The target is a putative transcriptional regulator from Bacillota.

Target sequence: MEELVTNLKAIADANRLKLLALLLNKDYCVKALAKELEISESAVSQHLKKLREAGLVIGIKKGYWVHYSAKDEKLVTLADKLKNLSSFVDHQDNSCCKNQ

Starting nanobody, numbered sequentially along the chain: EVQLVESGGGVVQPGGSLRLSCAASGFPIGSAKMYWYRQAAGIERELIASISTDAGTKYVDSVKGRFTISRDNSENTMYLQMNSLRAEDTGLYYCAKIILTINEEGGLGVLLYVVWGQGTLVTVSS

A model of the two together, with the target as the first chain:
């Protein structure tokens, strides 16, 4: 549950979701991502830092450049956890809600 | 509608070969990263190979050098060539696509899920 909330907080931003969508299909450097999103390289780097700290992307130095990849198994795990959220609900007593 | 249908499974002797197919519909197969998973009885699904939109491939160590993922965009089909098959390769093989959909215009709409095929059974009998 705590890991799920951390991941959801990391993707709760329009630009970070767009970054993930791009990285799901292939690797990119910061400059290419900035071009695709039409925002600054500094802004891309700040968003990538949040995604990396949540374990959703990884940066790999290739010579002079850093290339970013999505962490596919983490995203499949996140998708599965979201699909199964209803399995956490097993409480049927809601008598306090009837006072409203 | 995005759909994936696997085929090409069967029974094969150790050391044998099979080629699996994943027919895609609802999207061009070259427009998305695609995955092969397998599941042995009583075990969670295991990612074994992926192919990116730029044709980059990745494999888990247990299949490197034996399995080759590829695709044919004109047939809208992904393949898994499996050589030097072993008993441990027995299982149900799935292709998969991760869907991440973002609605920018009408409000908050994010959809993250995986489309799986039905699976094709591979049995390596000794």
């Amino acid at each position: 549950m705590e890991e799920l909330v951390t991941n959801l907080k990391a993707i709760a931003d329009a630009n970070r979701l767009k970054l993930l969508a791009l990285l799901l299909n292939k690797d990119y450097c910061v400059k290419a991502l900035a071009k695709e999103l039409e925002i600054s390289e500094s802004a891309v780097s700040q968003h990538l830092k949040k995604l990396r700290e949540a374990g959703l992307v990884i940066g790999i130095k290739k010579g002079y450049w850093v290339h970013y990849s999505a962490k596919d198994e983490k995203l499949v795990t996140l998708a599965d956890k979201l699909k199964n959220l209803s399995s956490f609900v097993d409480h049927q007593d809601n008598s306090c809600c009837k006072n409203q | 509608e995005v759909q994936l249908v696997e085929s090409g499974g069967g029974v094969v002797q150790p050391g044998g070969s099979l080629r699996l197919s994943c027919a895609a519909s609802g999207f061009p197969i070259g427009s998305a990263k695609m995955y092969w998973y397998r599941q042995a009885a009583g075990i969670e699904r295991e990612l074994i190979a992926s192919i990116s939109t730029d044709a980059g491939t990745k494999y888990v160590d247990s299949v490197k050098g034996r399995f080759t993922i590829s695709r044919d965009n004109s047939e809208n089909t992904m393949y898994l060539q499996m050589n030097s098959l072993r008993a441990e390769d027995t299982g149900l093989y799935y292709c998969a696509k991760i869907i991440l959909t973002i609605n920018e215009e009408g409000g908050l709409g994010v959809l993250l899920y995986v489309v799986w095929g039905q699976g094709t059974l591979v049995t390596v009998s000794s």

All structures and binding effects described here are computed predictions, and none is measured.

The first variant is V110I, in CDR3, and its predicted binding outlook is neutral. V110 rests against target L17, and isoleucine keeps that contact while also reaching target I11. Elsewhere, binder K33 and L108 pick up target N25 and A12, respectively. The added contact brings no clear benefit, so the starting sequence remains the working design.

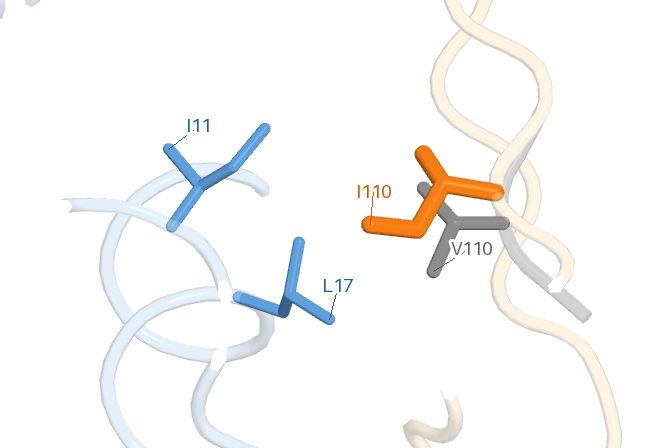
V110I beside target I11 and L17, with the old side chain in gray, the new one in orange and target residues in blue. These views use one predicted model apiece and draw its polar contacts as dashes; a bond that most other predictions lack is treated as absent in the text.

For D54K, in CDR2, the computed consequence for complex formation is a large loss. D54 lies against target K26, whereas the lysine variant cannot be placed reliably on the target. Putting a positive charge where a carboxylate faced a lysine plausibly turns attraction into repulsion. D54 stays.

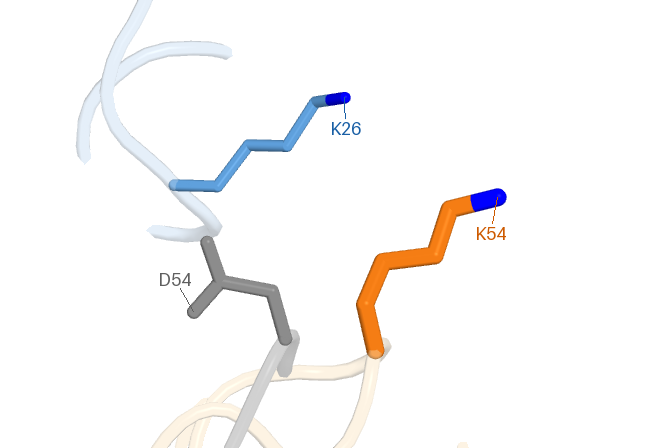
D54K shown with target K26.

If Y113K is built into CDR3, the target is expected to find an essentially unchanged partner. Tyrosine and lysine both only graze target A79, which may be why such different side chains are tolerated. Binder K33 also gains contact with target N25. The working design keeps Y113.

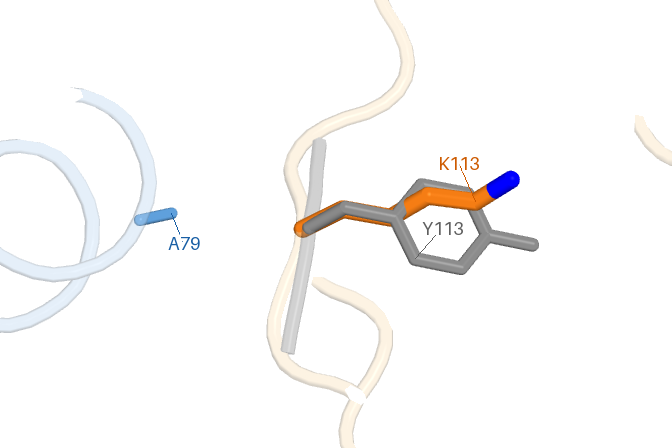
Y113K near target A79.

The predicted binding outlook for K33W+D54Q is strongly negative. In the working design, K33 in CDR1 forms a salt bridge with target D72, and D54 meets target K26. The variant removes both charges and yields no dependable bound arrangement. Lost charge complementarity is a reasonable inference, but the two replacements cannot be judged separately, and neither is kept.

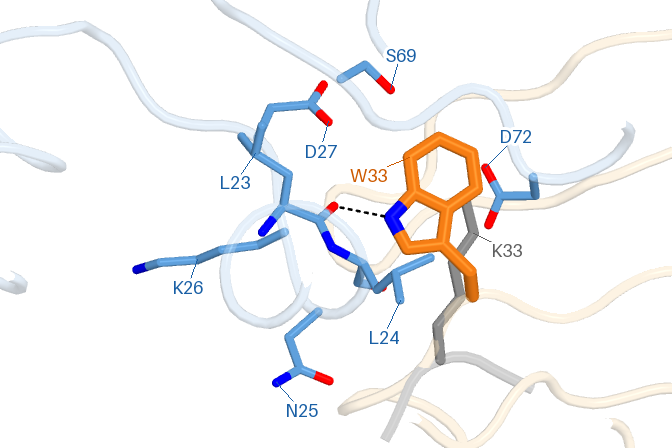
K33W with target L23 through D27, S69 and D72.

For G56K, in CDR2, the modelled effect on complex formation is a gain. Glycine has no consistent contact with the target, while the lysine sits near target K62, and binder K33 gains contact with target N25. Neighboring positive charges would normally be unfavorable, and the N25 contact also appears in neutral variants, so the contacts do not explain the gain. G56K enters the working design.

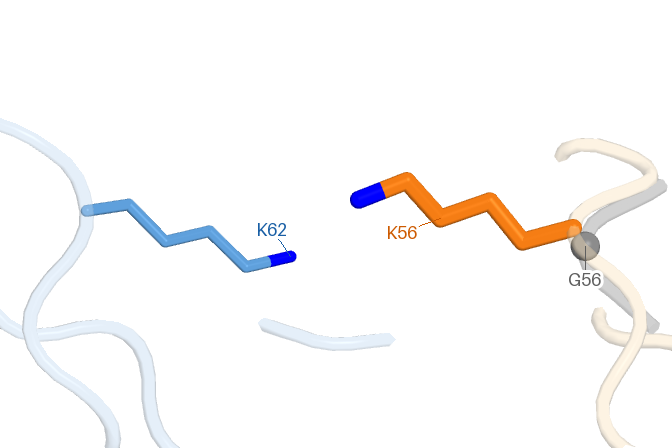
G56K beside target K62.

With L100M in CDR3, the target is predicted to find a looser partner. Leucine nestles against L20, A21 and L24 on a target helix, and methionine meets all of these plus target L17. The branched, less flexible leucine may suit this hydrophobic surface better despite its shorter reach. L100 is retained.

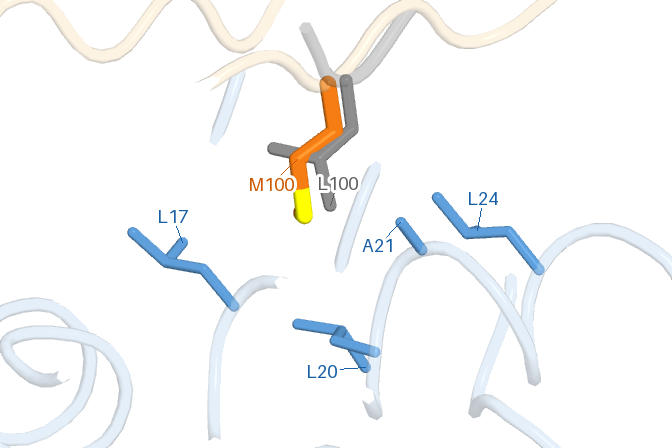
L100M with target L17, L20, A21 and L24.

S52A+L112F has a positive predicted binding outlook. In CDR3, L112 contacts target L78, A79 and L82, and the phenylalanine ring extends this to target I11 and L75. In CDR2, serine rests on target K26, while alanine only brushes it and N25. Binder Y37 shifts its packing from target E73 to V76, binder E104 gains a salt bridge with target K18, and binder K33 loses a backbone hydrogen bond to target N25. Better filling of the hydrophobic patch is a plausible reason, though this variant isolates neither replacement. Both are carried forward.

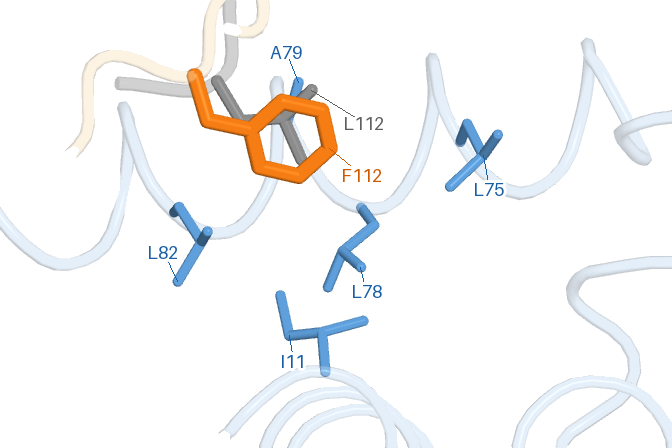
L112F among target I11, L75, L78, A79 and L82.

S31L+T53Q makes no appreciable difference to computed complex formation. Position 31 in CDR1 only skims target N25 with either side chain. In CDR2, glutamine loses the threonine side chain's hydrogen bond to the N25 backbone but preserves the packing and the bond between the two main chains. This suggests the hydroxyl is dispensable. The working design is unchanged.

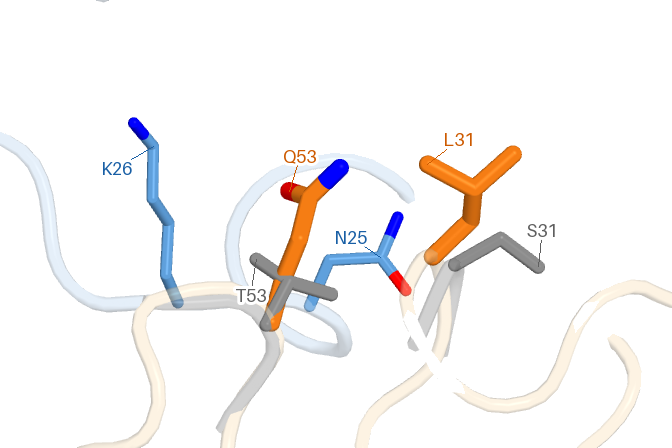
S31L+T53Q beside target N25 and K26.

If K33I+V110Y is introduced, the target is expected to find a much looser partner. K33 contacts target L24 and N25 and pairs with D72, whereas isoleucine loses the salt bridge and hardly reaches L24 or D72. Tyrosine meets target L17 as valine does, and binder D54 loses target K26. The contacts point toward position 33, but a cost from the bulky tyrosine cannot be excluded. Both replacements are dropped.

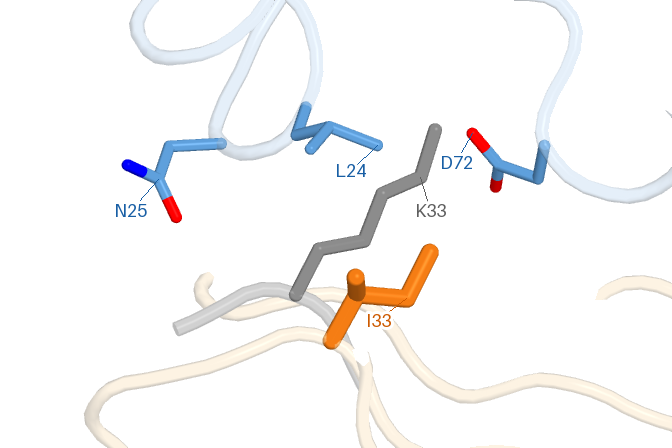
K33I with target L24, N25 and D72.

The computed binding outlook for I102V, in CDR3, is neutral. Both side chains lie against target L17 and K18, so the extra carbon of isoleucine appears to add little at this part of the helix. I102 stays in the working design.

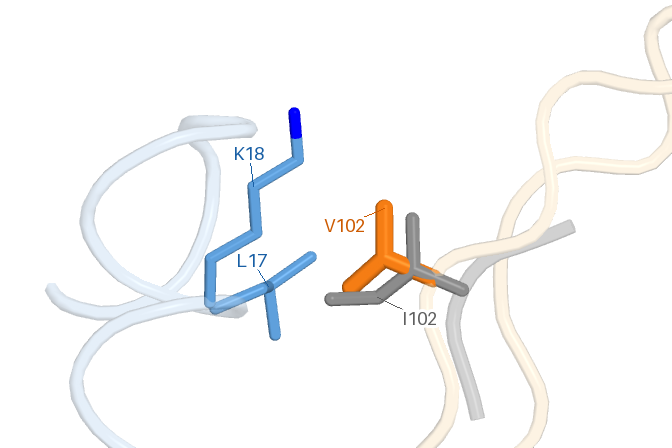
I102V beside target L17 and K18.

For F112I, the predicted consequence for complex formation is a loss. Isoleucine keeps target L75, L78 and A79 but no longer reaches I11 or L82. The contact of binder Y37 with target V76 and the salt bridge from binder E104 to target K18 also disappear. Hydrophobic character alone seems insufficient, and the patch probably benefits from the breadth of the ring. F112 is kept.

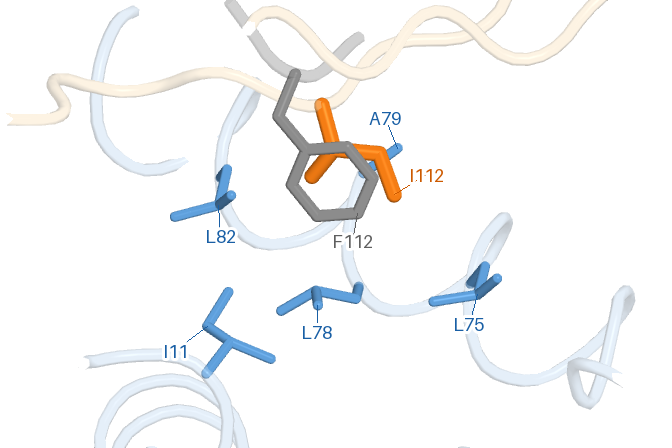
F112I among target I11, L75, L78, A79 and L82.

With A52Q, the target is predicted to find about the same partner. Alanine makes only glancing contact with target N25 and K26, while the longer glutamine settles against K26. There appears to be room for this polar side chain but little reward, and A52 remains.

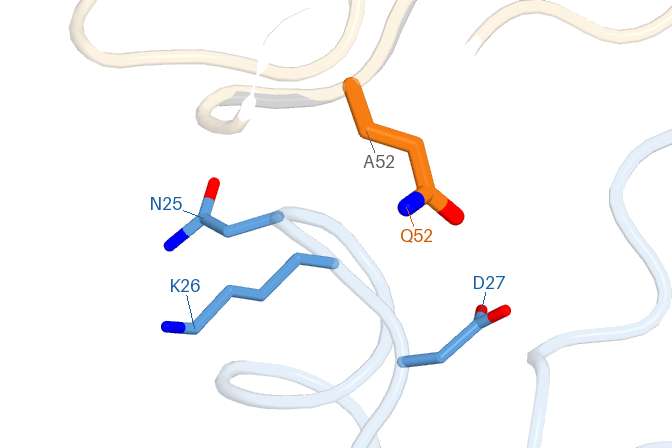
A52Q with target N25, K26 and D27.

A32G, in CDR1, has a positive modelled binding outlook. Alanine grazes target N25, and glycine is only lightly in touch with L24 and N25. The clearer change is next door, where the backbone of binder K33 now hydrogen-bonds to that of target L24. Binder I98 also gains target L75. Glycine's small size or backbone freedom may let the loop adopt the geometry this bond needs. A32G joins the working design.

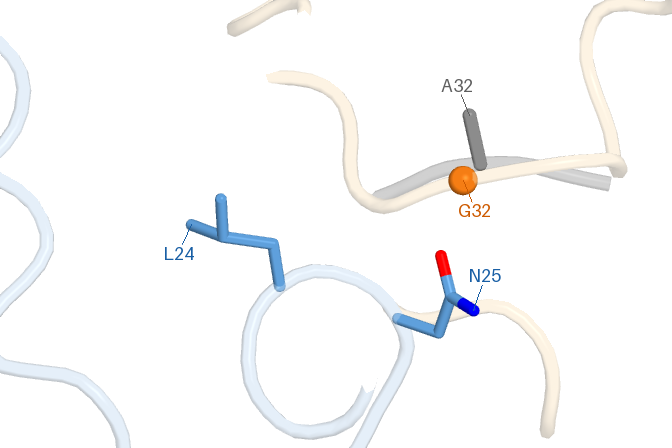
A32G beside target L24 and N25.

For A52L+D54E, the computed effect on complex formation is a large loss. In the working design, both A52 and D54 now rest against target K26. Leucine adds target N25, but glutamate has no lasting contact, and the intervening binder T53 loses its hydrogen bonds and packing with N25. The larger side chains may dislodge CDR2 even though the negative charge at position 54 is preserved. Either could be responsible, and neither is adopted.

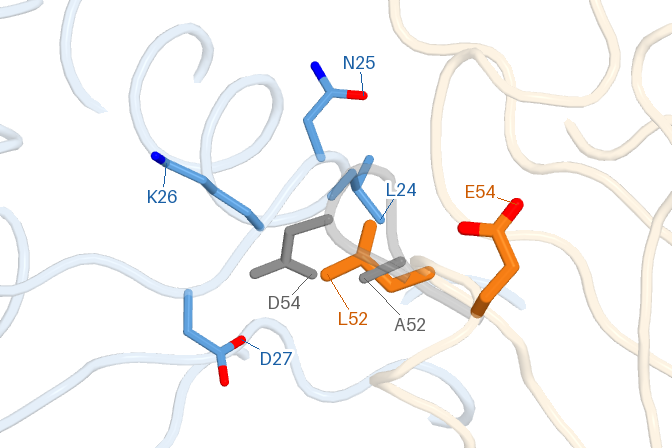
A52L+D54E with target L24, N25, K26 and D27.

If G32Q is built in, the target is expected to find a looser partner. Glutamine keeps only a faint contact with target N25, and the main-chain hydrogen bond between binder K33 and target L24 is lost. As with alanine, a side chain here seems to hinder the close approach of the backbones. G32 stays.

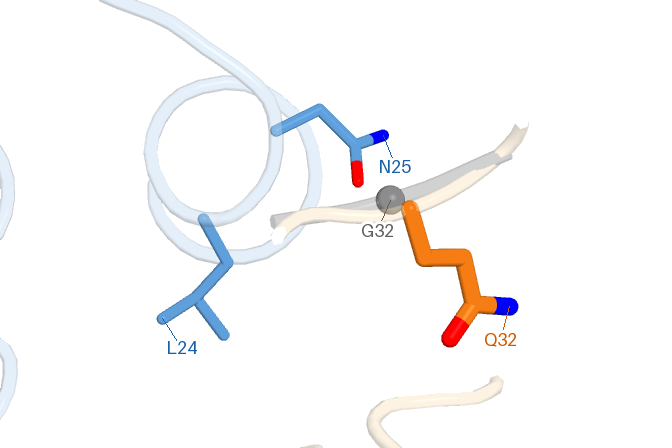
G32Q beside target L24 and N25.

The predicted binding outlook for F112H is strongly negative. Phenylalanine in the current working design contacts target L78, A79 and L82. Histidine keeps L78 and A79 and hydrogen-bonds to the backbone of target L75, but loses L82, while binder E104 loses its salt bridge to target K18. The new bond probably cannot repay the cost of burying a polar ring among leucines. F112 is retained.

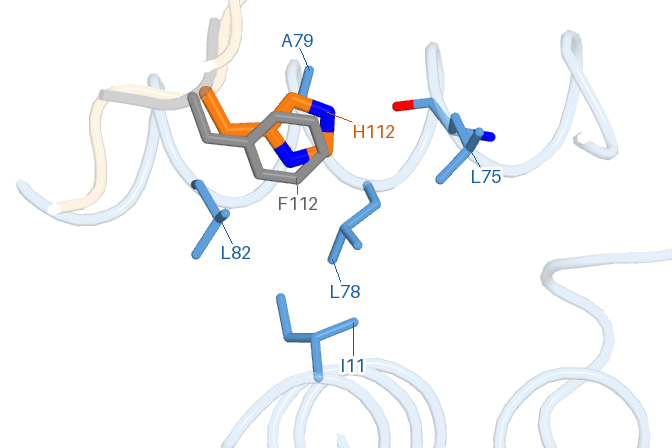
F112H among target I11, L75, L78, A79 and L82.

For G32S+T53V, the modelled consequence for complex formation is a loss. Serine only brushes target N25, and binder K33 again loses its backbone bond to target L24. Valine holds the main-chain bond and packing with N25 but lacks threonine's hydrogen-bonding hydroxyl. Binder A52 also loses target K26, and binder K58 its salt bridge to target D27. The pattern fits a preference for glycine at position 32, though valine may contribute. Neither replacement is kept.

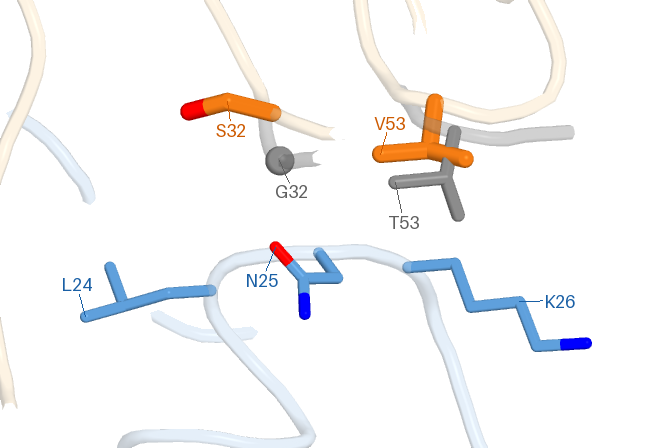
G32S+T53V with target L24, N25 and K26.

With T53G, the target is predicted to find an essentially unchanged partner. Glycine gives up threonine's packing and side-chain hydrogen bond with target N25, yet the bond between the backbones survives. Binder K33 gains a hydrogen bond to the backbone of target L23 and a salt bridge with target D27, which may compensate. T53 remains in the working design.

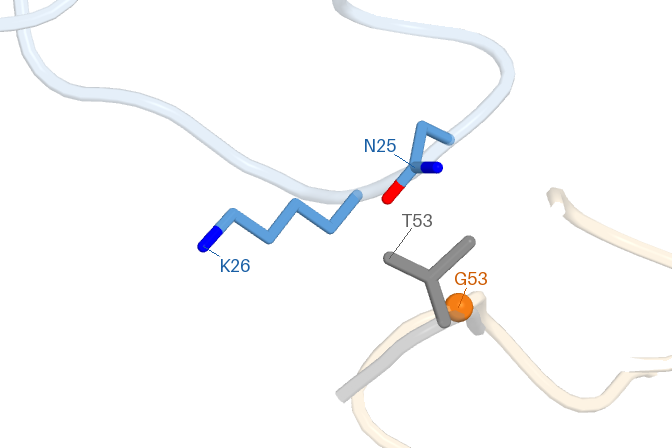
T53G beside target N25 and K26.

K33V+K56E has a negative computed binding outlook. Valine keeps the backbone bond and packing with target L24 and adds N25, but loses target D72 and its salt bridge. Glutamate at position 56 pairs with target K62 while also approaching the negative charge of target D27. The new ion pair may not offset the lost one and the added repulsion, although the two replacements are not separated. Neither is carried forward.

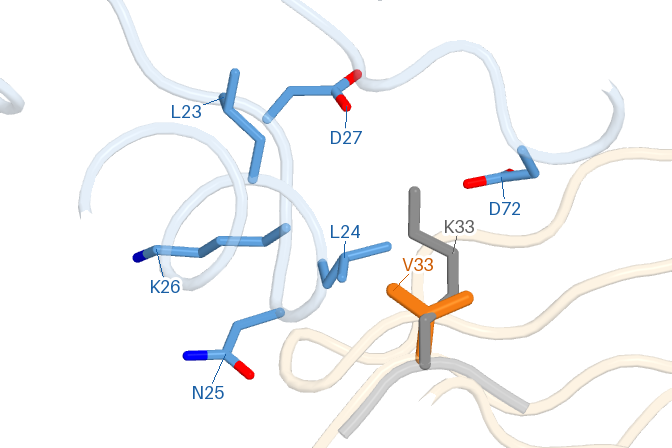
K33V with target L23 through D27 and D72.

The best design overall is A32G+S52A+G56K+L112F, which is predicted to bind far better than the starting nanobody.

Final sequence: EVQLVESGGGVVQPGGSLRLSCAASGFPIGSGKMYWYRQAAGIERELIASIATDAKTKYVDSVKGRFTISRDNSENTMYLQMNSLRAEDTGLYYCAKIILTINEEGGLGVLFYVVWGQGTLVTVSS

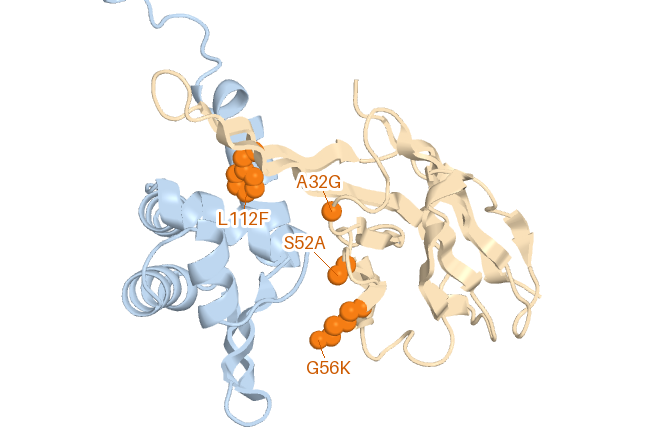
The whole final complex, with the target in pale blue, the binder in pale orange and the side chains that differ from the start as orange spheres.

The predictions favor a binder whose CDR3 covers the target's hydrophobic helices. Position 112 does best with phenylalanine against target L78, A79 and L82, and position 100 prefers leucine to methionine against target L20, A21 and L24. Either isoleucine or valine serves at positions 102 and 110, near target L17. Binder I98, V114, Y37 and W116 gather around target V76, though they are not varied here.

Along the target's polar edge, the predictions favor backbone pairing supported by charged side chains. Glycine at binder position 32 accompanies the main-chain bond from K33 to target L24, while the K33 side chain pairs with target D72. Position 53 tolerates glycine or glutamine with its backbone bond to target N25 intact. Aspartate is favored at position 54 beside target K26, and lysine at 56 is favored for reasons the contacts leave unclear.

The changes to avoid are a smaller or polar residue at binder position 112, a side chain at 32 and a positive charge at 54. Every variant that replaces K33 or D54 is also predicted to bind less well, though most of that evidence comes from paired replacements. Extra contacts alone do not reliably improve predicted binding.